Interviewer: What is the starting design, and how does it sit on its target, an AbrB/MazE/SpoVT family DNA-binding domain-containing protein from Actinomycetota?

The target sequence is: MKANRAFRLLVAREGRGPAIFAPRDRLDRVEVVEIDSGESVLFWDLPPREARRLANALREDMALMEAADFLDAWRSAQE

The binder, a 120-residue nanobody, starts as: EVQLVESGGGLVQPGGSLTLSCAASGFPFSTFDRAWYRQAPGKKRELVAGIDIGDSTNYDDSVKGRFTISRDNAKNSVYLQMNSLRAEDTAVYYCARALGFDGGIIFSVWGQGTLVTVSS

Modelled complex:
Amino acid sequence: MKANRAFRLLVAREGRGPAIFAPRDRLDRVEVVEIDSGESVLFWDLPPREARRLANALREDMALMEAADFLDAWRSAQE
Amino acid sequence: EVQLVESGGGLVQPGGSLTLSCAASGFPFSTFDRAWYRQAPGKKRELVAGIDIGDSTNYDDSVKGRFTISRDNAKNSVYLQMNSLRAEDTAVYYCARALGFDGGIIFSVWGQGTLVTVSS
């Protein structure tokens, strides 16, 4: 099963608009949630441009990788 | 499958040179930064060199002027040229794909490593 069928990517942005207009000290949350359980399995709090770059990378891997491989690769990144 | 495979390690005398290679597959080459790490026995893993998607490079102070990171997008490969090698450069060298941020680096996939031994 590909990771994008097992997990959902969520990005919580303060305010609506391009990240270049965000307050300088704002952090956005990038989160990966298991669809079946609703459990948060990965998260990061990052400045808006960095959060956007991370979200794009996660989205690509979720389309390419099997669910277990995706979680193994990115759970290691958090530790 | 997303993979990174290191090669080019070996035994070399102090003052010698080696070129490490990292072949990547299974992901778009332009999404991630690349980095080389090393880990000596009994020591923590340390960043050696990084190259971002815009070709900006950075180096640990202990290797500046001796090591050069480069990449070849057509071959999905990253290289580490190591010159003027010293005994303290002895380690397993790992290639990683990374996202470099102000104040940090996030890693998601590592290679298996290639051993570099610098010995008299």
């Amino acid at each position: 099963m590909k990771a994008n069928r097992a997990f959902r990517l969520l990005v919580a942005r303060e305010g609506r608009g391009p990240a270049i207009f965000a307050p300088r000290d704002r952090l956005d949350r990038v989160e990966v949630v298991e669809i079946d359980s609703g459990e948060s399995v990965l998260f990061w709090d990052l400045p808006p441009r960095e959060a956007r770059r991370l979200a794009n990378a996660l989205r690509e891997d979720m389309a390419l990788m099997e669910a277990a491989d995706f979680l193994d690769a990115w759970r290691s990144a958090q530790e | 499958e997303v993979q990174l495979v290191e090669s080019g390690g070996g035994l070399v005398q102090p003052g010698g040179s080696l070129t490490l290679s990292c072949a990547a597959s299974g992901f778009p080459f332009s999404t991630f930064d690349r980095a080389w790490y090393r880990q000596a026995p009994g020591k923590k893993r340390e960043l050696v060199a990084g190259i971002d998607i815009g070709d900006s490079t950075n180096y640990d102070d202990s290797v500046k002027g001796r090591f050069t990171i480069s990449r070849d997008n057509a071959k999905n490969s990253v290289y580490l040229q190591m010159n003027s090698l010293r005994a303290e450069d002895t380690a397993v060298y790992y290639c990683a794909r990374a996202l470099g941020f102000d104040g940090g680096i996030i890693f998601s996939v590592w290679g298996q490593g290639t051993l570099v031994t610098v010995s008299s």

Designer: Every structure and binding outcome here is a computed prediction, not a measurement. Numbering runs sequentially along each chain, without an antibody scheme.

The nanobody covers a mostly helical surface. In CDR1, P28 rests on target L64, T31 meets target A57 and E60, F32 lies against target A57 and W74, and D33 forms a salt bridge with target R53. In CDR3, R97 pairs with target D61, while L99 and F101 together cover target L46, E50, R53, L54 and A57. Binder G100 and D102 make backbone hydrogen bonds to target R53 and E50, respectively. Binder I106 touches target L54, S108 meets target W74, and framework V2 reaches target M65. Each variant is compared with the parent, the best design so far.

Interviewer: What does D33T do in CDR1?

Designer: It is predicted to bind worse, so the parent stays. Threonine lacks the negative charge that pairs aspartate with target R53. That lost salt bridge is the likely cause, though the variant has no reliable placement to inspect.

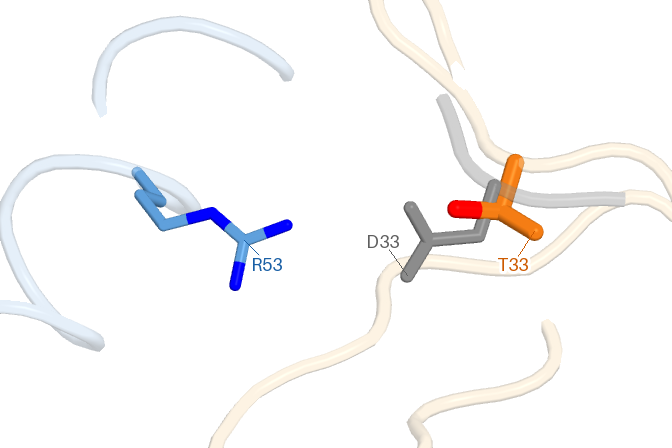
Binder D33T is shown beside target R53, with the old side chain gray, the new one orange and the target blue. Throughout, dashed lines are the polar contacts of just the one model drawn; the discussion ignores those that don't recur across predictions.

Interviewer: And G100F, in CDR3?

Designer: It ranks higher and becomes the parent. Glycine's backbone hydrogen bond to target R53 goes, and phenylalanine only grazes that residue, but neighbouring binder F101 gains contact with target L54. The benefit may be indirect, with a less flexible loop seating F101 better.

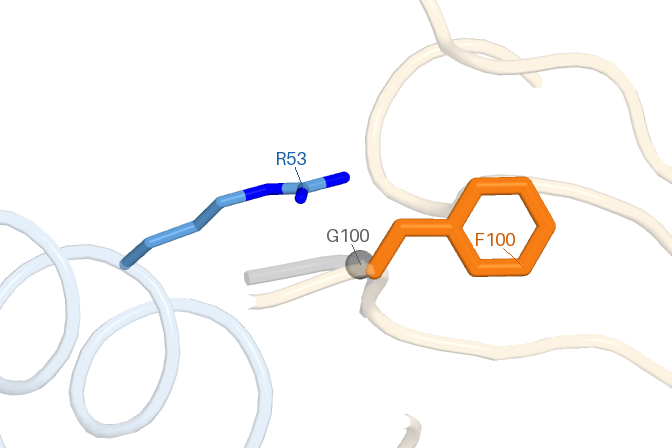
Binder G100F is shown with target R53.

Interviewer: How does P28T fare in CDR1?

Designer: It is predicted to be neutral and is not kept. In this parent, proline lies against target E60, and threonine hydrogen-bonds to it instead, apparently an even trade.

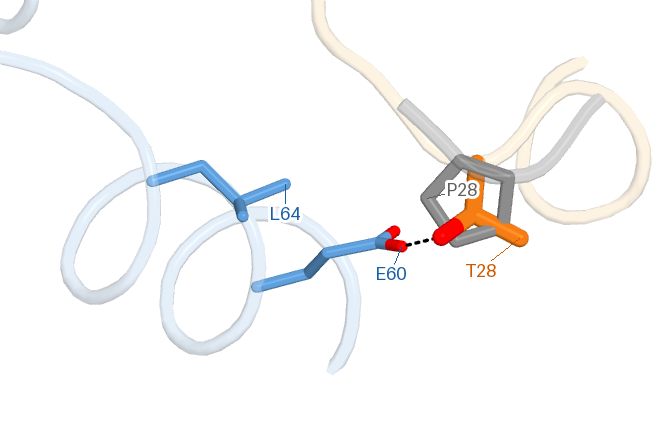
Binder P28T appears with target E60 and L64.

Interviewer: What about D33L+F100Y?

Designer: That variant ranks far lower and is dropped. Leucine cannot form the salt bridge to target R53, and tyrosine adds a hydroxyl to a ring that only skims it. I suspect the missing charge, but no dependable complex emerges, and neither substitution is tested alone.

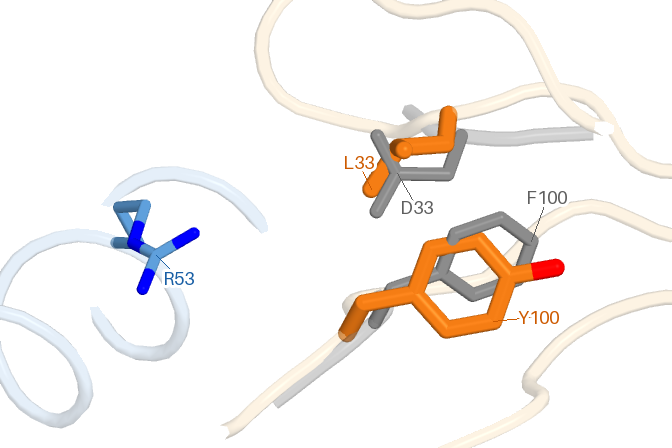
Binder D33L+F100Y is drawn with target R53.

Interviewer: What happens with G26Y+I106T, spanning CDR1 and CDR3?

Designer: The pair is predicted to be harmful, so the parent stands. There, G26 brushes target L64 and I106 rests on target W74. Added bulk at 26 or lost hydrophobic surface at 106 could be responsible, but the variant's position is too uncertain to tell.

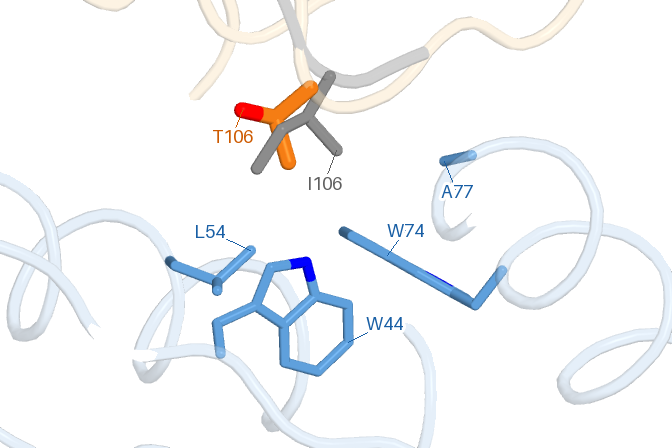
Binder I106T is shown with target W44, L54, W74 and A77.

Interviewer: How about D33E?

Designer: It is predicted to bind worse, and aspartate stays. Glutamate keeps the salt bridge to target R53, but binder L99 loses its contact with that arginine, and F101 loses target L54. The extra methylene may preserve the charge pair at the cost of nearby packing.

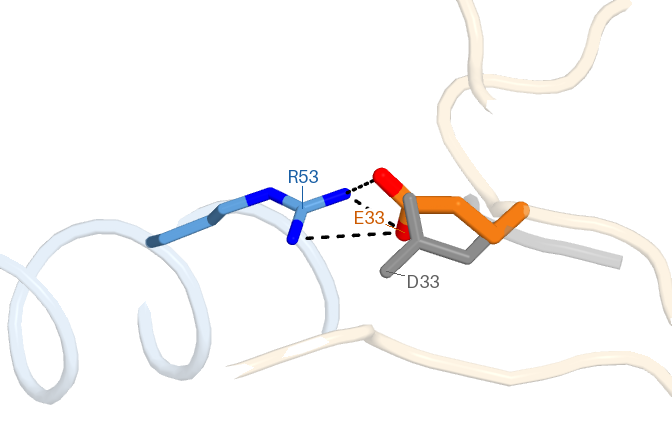
Binder D33E appears beside target R53.

Interviewer: What comes of D102S+F107V, both in CDR3?

Designer: This variant is predicted to bind far better and becomes the parent. Aspartate puts a negative charge near target E50, itself negative. Serine removes that charge, keeps the backbone hydrogen bond and adds another hydrogen bond to E50. At 107, phenylalanine skims target A73, S76 and A77, while valine just grazes A77. Relief of repulsion is a plausible explanation, but the substitutions come together, so neither can take the credit.

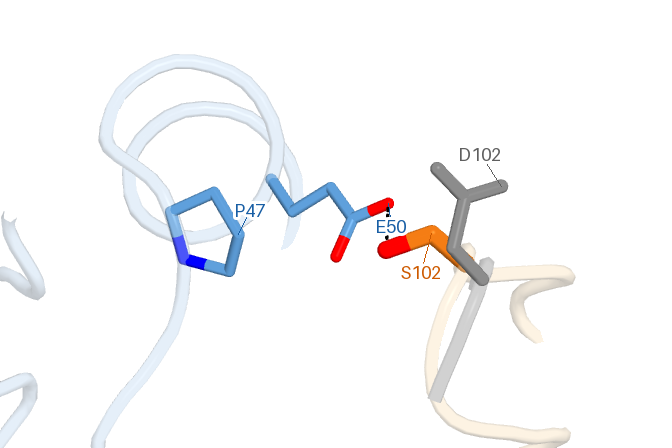
Binder D102S is drawn with target P47 and E50.

Interviewer: And R97H, near the base of CDR3?

Designer: It is predicted to be strongly deleterious and is discarded. Arginine forms a salt bridge with target D61, whereas the variant cannot be placed with confidence. Histidine is shorter and mostly uncharged, so it probably cannot sustain that pairing.

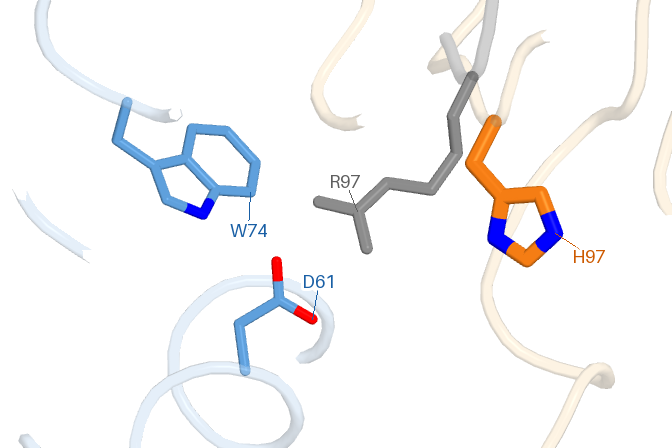
Binder R97H is shown with target D61 and W74.

Interviewer: What does R34M do in CDR1?

Designer: It ranks higher and is carried forward. Neither residue makes a steady target contact. Elsewhere, binder T31 loses its hydrogen bond and packing with target E60, and F32 loses target W74. The contacts do not explain this gain.

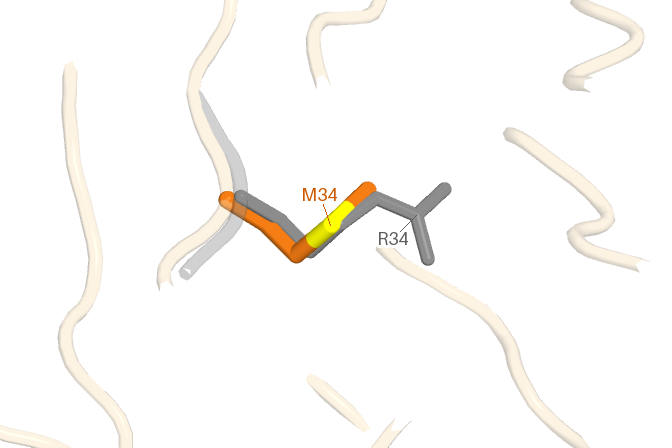
Binder R34M is shown with no target residue near enough to draw.

Interviewer: How does R97S+L99F compare?

Designer: It ranks far below the parent, which stays. Serine gives up the charge that pairs with target D61, and phenylalanine puts a larger ring where leucine fits against target R53 and L54. The variant has no trustworthy placement. Its ranking agrees with R97H, but leaves the effect of L99F itself unknown.

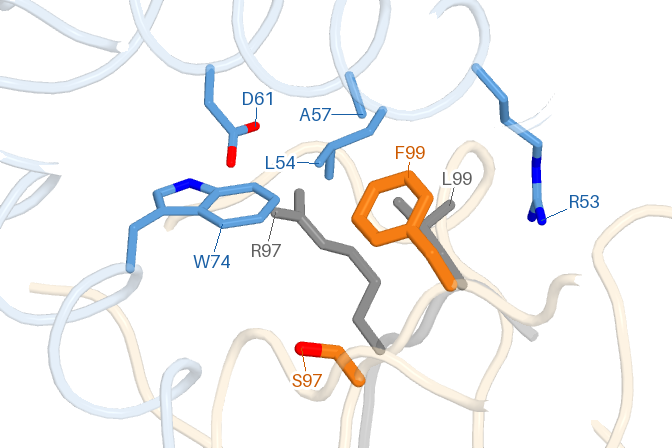
Binder R97S+L99F appears with target R53, L54, A57, D61 and W74.

Interviewer: What about F100M+S108F, within CDR3?

Designer: Predicted binding is far worse, and neither is kept. In the parent, F100 lightly touches target R53 and the small S108 sits against target W74. A ring at 108 might crowd that tryptophan, but no credible complex shows this, and methionine may contribute.

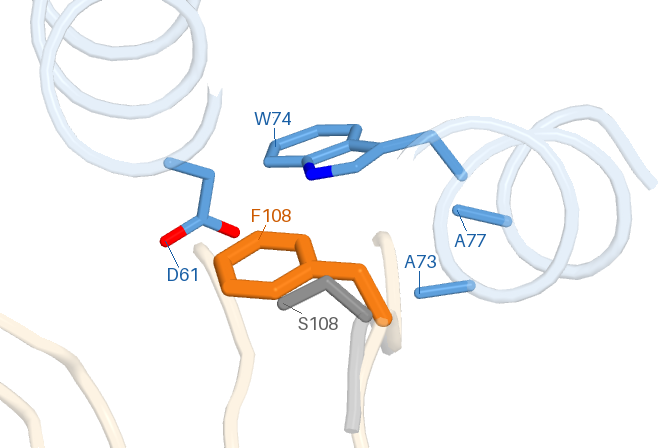
Binder S108F is drawn with target D61, A73, W74 and A77.

Interviewer: And D33E+F101H?

Designer: Together they are predicted to be very harmful, so the parent remains. The salt bridge to target R53 survives. Histidine, however, keeps only target L46 and E50, losing phenylalanine's contacts with R53 and L54. Binder T31 also loses a backbone hydrogen bond to R53, while binder F100 gains one and I106 picks up target L54 and W74. A smaller, more polar ring probably covers this patch less well, though D33E already ranks lower by itself in an earlier parent.

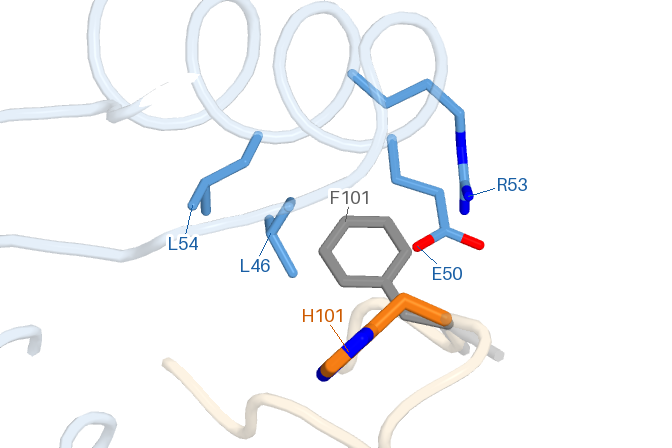
Binder F101H is shown with target L46, E50, R53 and L54.

Interviewer: Where does L99H+F100Y land?

Designer: It ranks far lower and is set aside. Leucine lies against target R53 and L54, with binder F100 grazing R53, and the variant's contacts cannot be read reliably. Polar histidine may suit leucine's spot poorly. Still, both variants containing F100Y rank far lower, so tyrosine cannot be cleared.

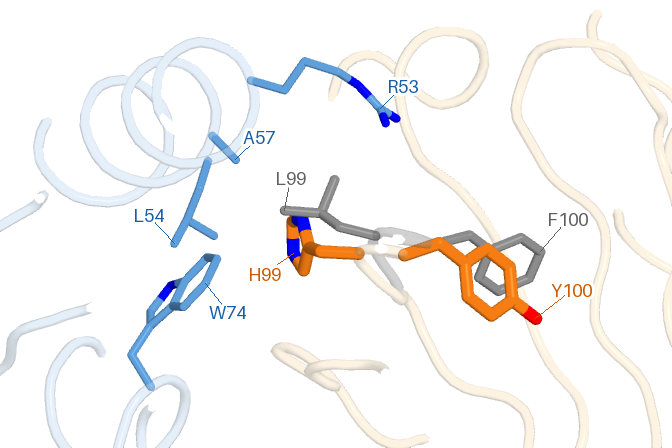
Binder L99H+F100Y appears with target R53, L54, A57 and W74.

Interviewer: What is the effect of F32V+F100G?

Designer: It is predicted to bind far worse, and both phenylalanines stay. F32 rests on target A57, while the shorter valine finds no steady partner. Glycine regains its backbone hydrogen bond to target R53, but binder T31 loses its own, and L99 no longer lies against that arginine. The variant both removes packing and reverses an earlier beneficial substitution, so either could matter.

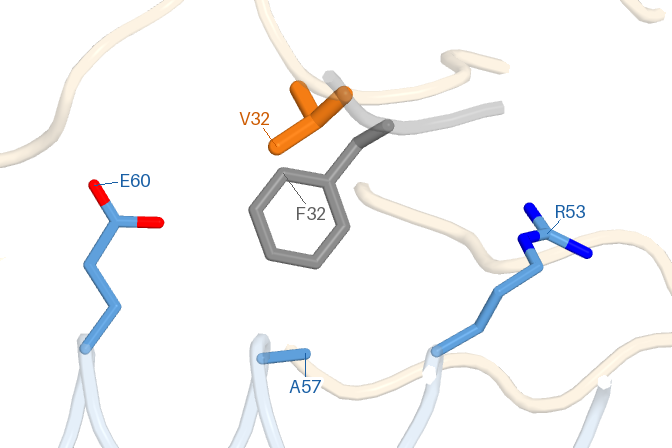
Binder F32V is drawn with target R53, A57 and E60.

Interviewer: How about G54D+S108G, in CDR2 and CDR3?

Designer: The prediction is strongly deleterious, so the parent is unchanged. Binder position 54 has no steady target contact either way. Glycine at 108 loses target W74 and merely brushes A73, while binder V2 gains target L64. Lost tryptophan contact or a looser loop could explain it, but so might the new charge in CDR2.

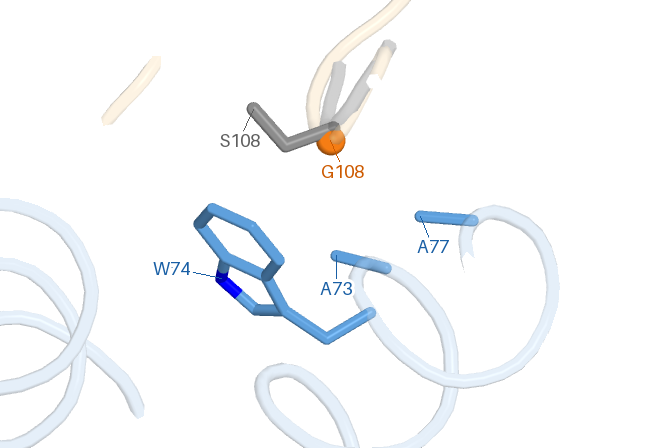
Binder S108G is shown with target A73, W74 and A77.

Interviewer: What does G26V do?

Designer: It ranks about level with the parent and is not adopted. Valine settles against target L64, which glycine hardly reaches, and binder V2 also gains that contact. Extra packing here seems to add little.

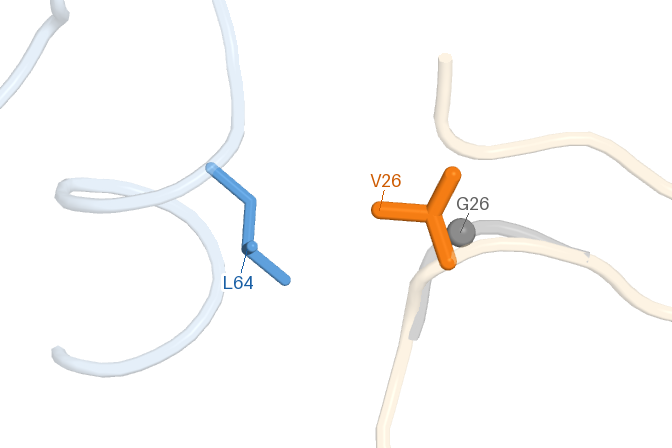
Binder G26V appears beside target L64.

Interviewer: And V107I?

Designer: It is predicted to be harmless but no better, so valine stays. Both side chains only skim target A73 and A77, which may be why an extra carbon hardly matters.

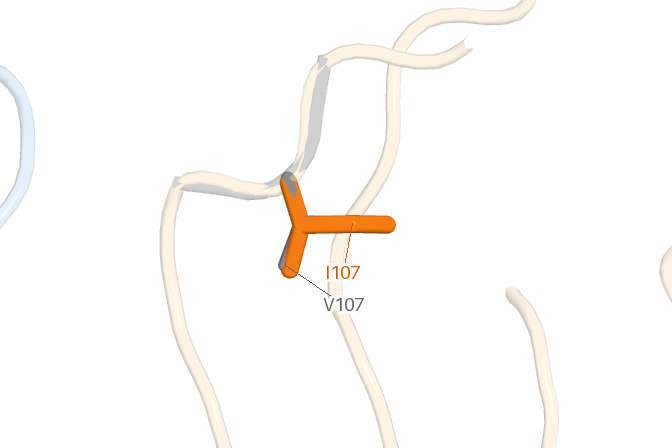
Binder V107I is shown with no target residue close enough to draw.

Interviewer: What happens with F101Y?

Designer: It ranks far lower, and phenylalanine is retained. Like histidine, tyrosine keeps target L46 and E50 but loses R53 and L54. Here the substitution stands alone, which suggests that an added polar hydroxyl is enough to stop the ring seating across the whole patch.

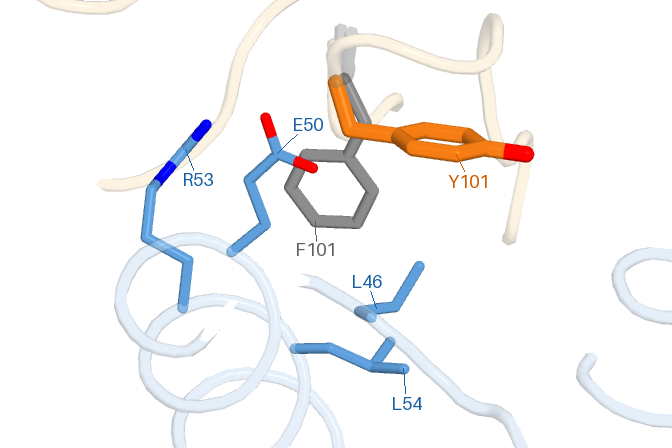
Binder F101Y is drawn with target L46, E50, R53 and L54.

Interviewer: Which design ranks highest overall?

Designer: The one carrying R34M+G100F+D102S+F107V. It is predicted to bind far better than the start, with a confidently modelled interface.

Its sequence is: EVQLVESGGGLVQPGGSLTLSCAASGFPFSTFDMAWYRQAPGKKRELVAGIDIGDSTNYDDSVKGRFTISRDNAKNSVYLQMNSLRAEDTAVYYCARALFFSGGIIVSVWGQGTLVTVSS

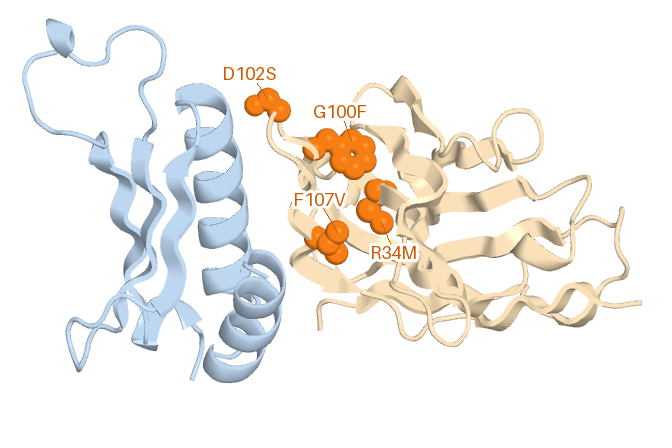
The whole final complex shows the target in pale blue, the binder in pale orange and side chains that differ from the start as orange spheres.

Interviewer: So what does this target want from a binder?

Designer: The predictions favor matched charges around a hydrophobic centre. Binder D33 pairs with target R53, where even glutamate does worse, and binder R97 pairs with target D61. Phenylalanine at 101 spans target L46, E50, R53 and L54.

On the less certain evidence of paired substitutions, they also favor leucine at 99 against target R53 and L54, phenylalanine at 32 over target A57, a small serine at 108 against target W74, and a neutral hydrogen-bonding serine at 102 beside target E50, accompanied by valine or isoleucine at 107. Binder F100 and M34 are predicted to help despite little or no direct contact.

They disfavor removing either salt bridge, making the ring at 101 more polar and, probably, placing a negative charge beside target E50. New contacts from threonine at 28 or valine at 26 bring no predicted gain.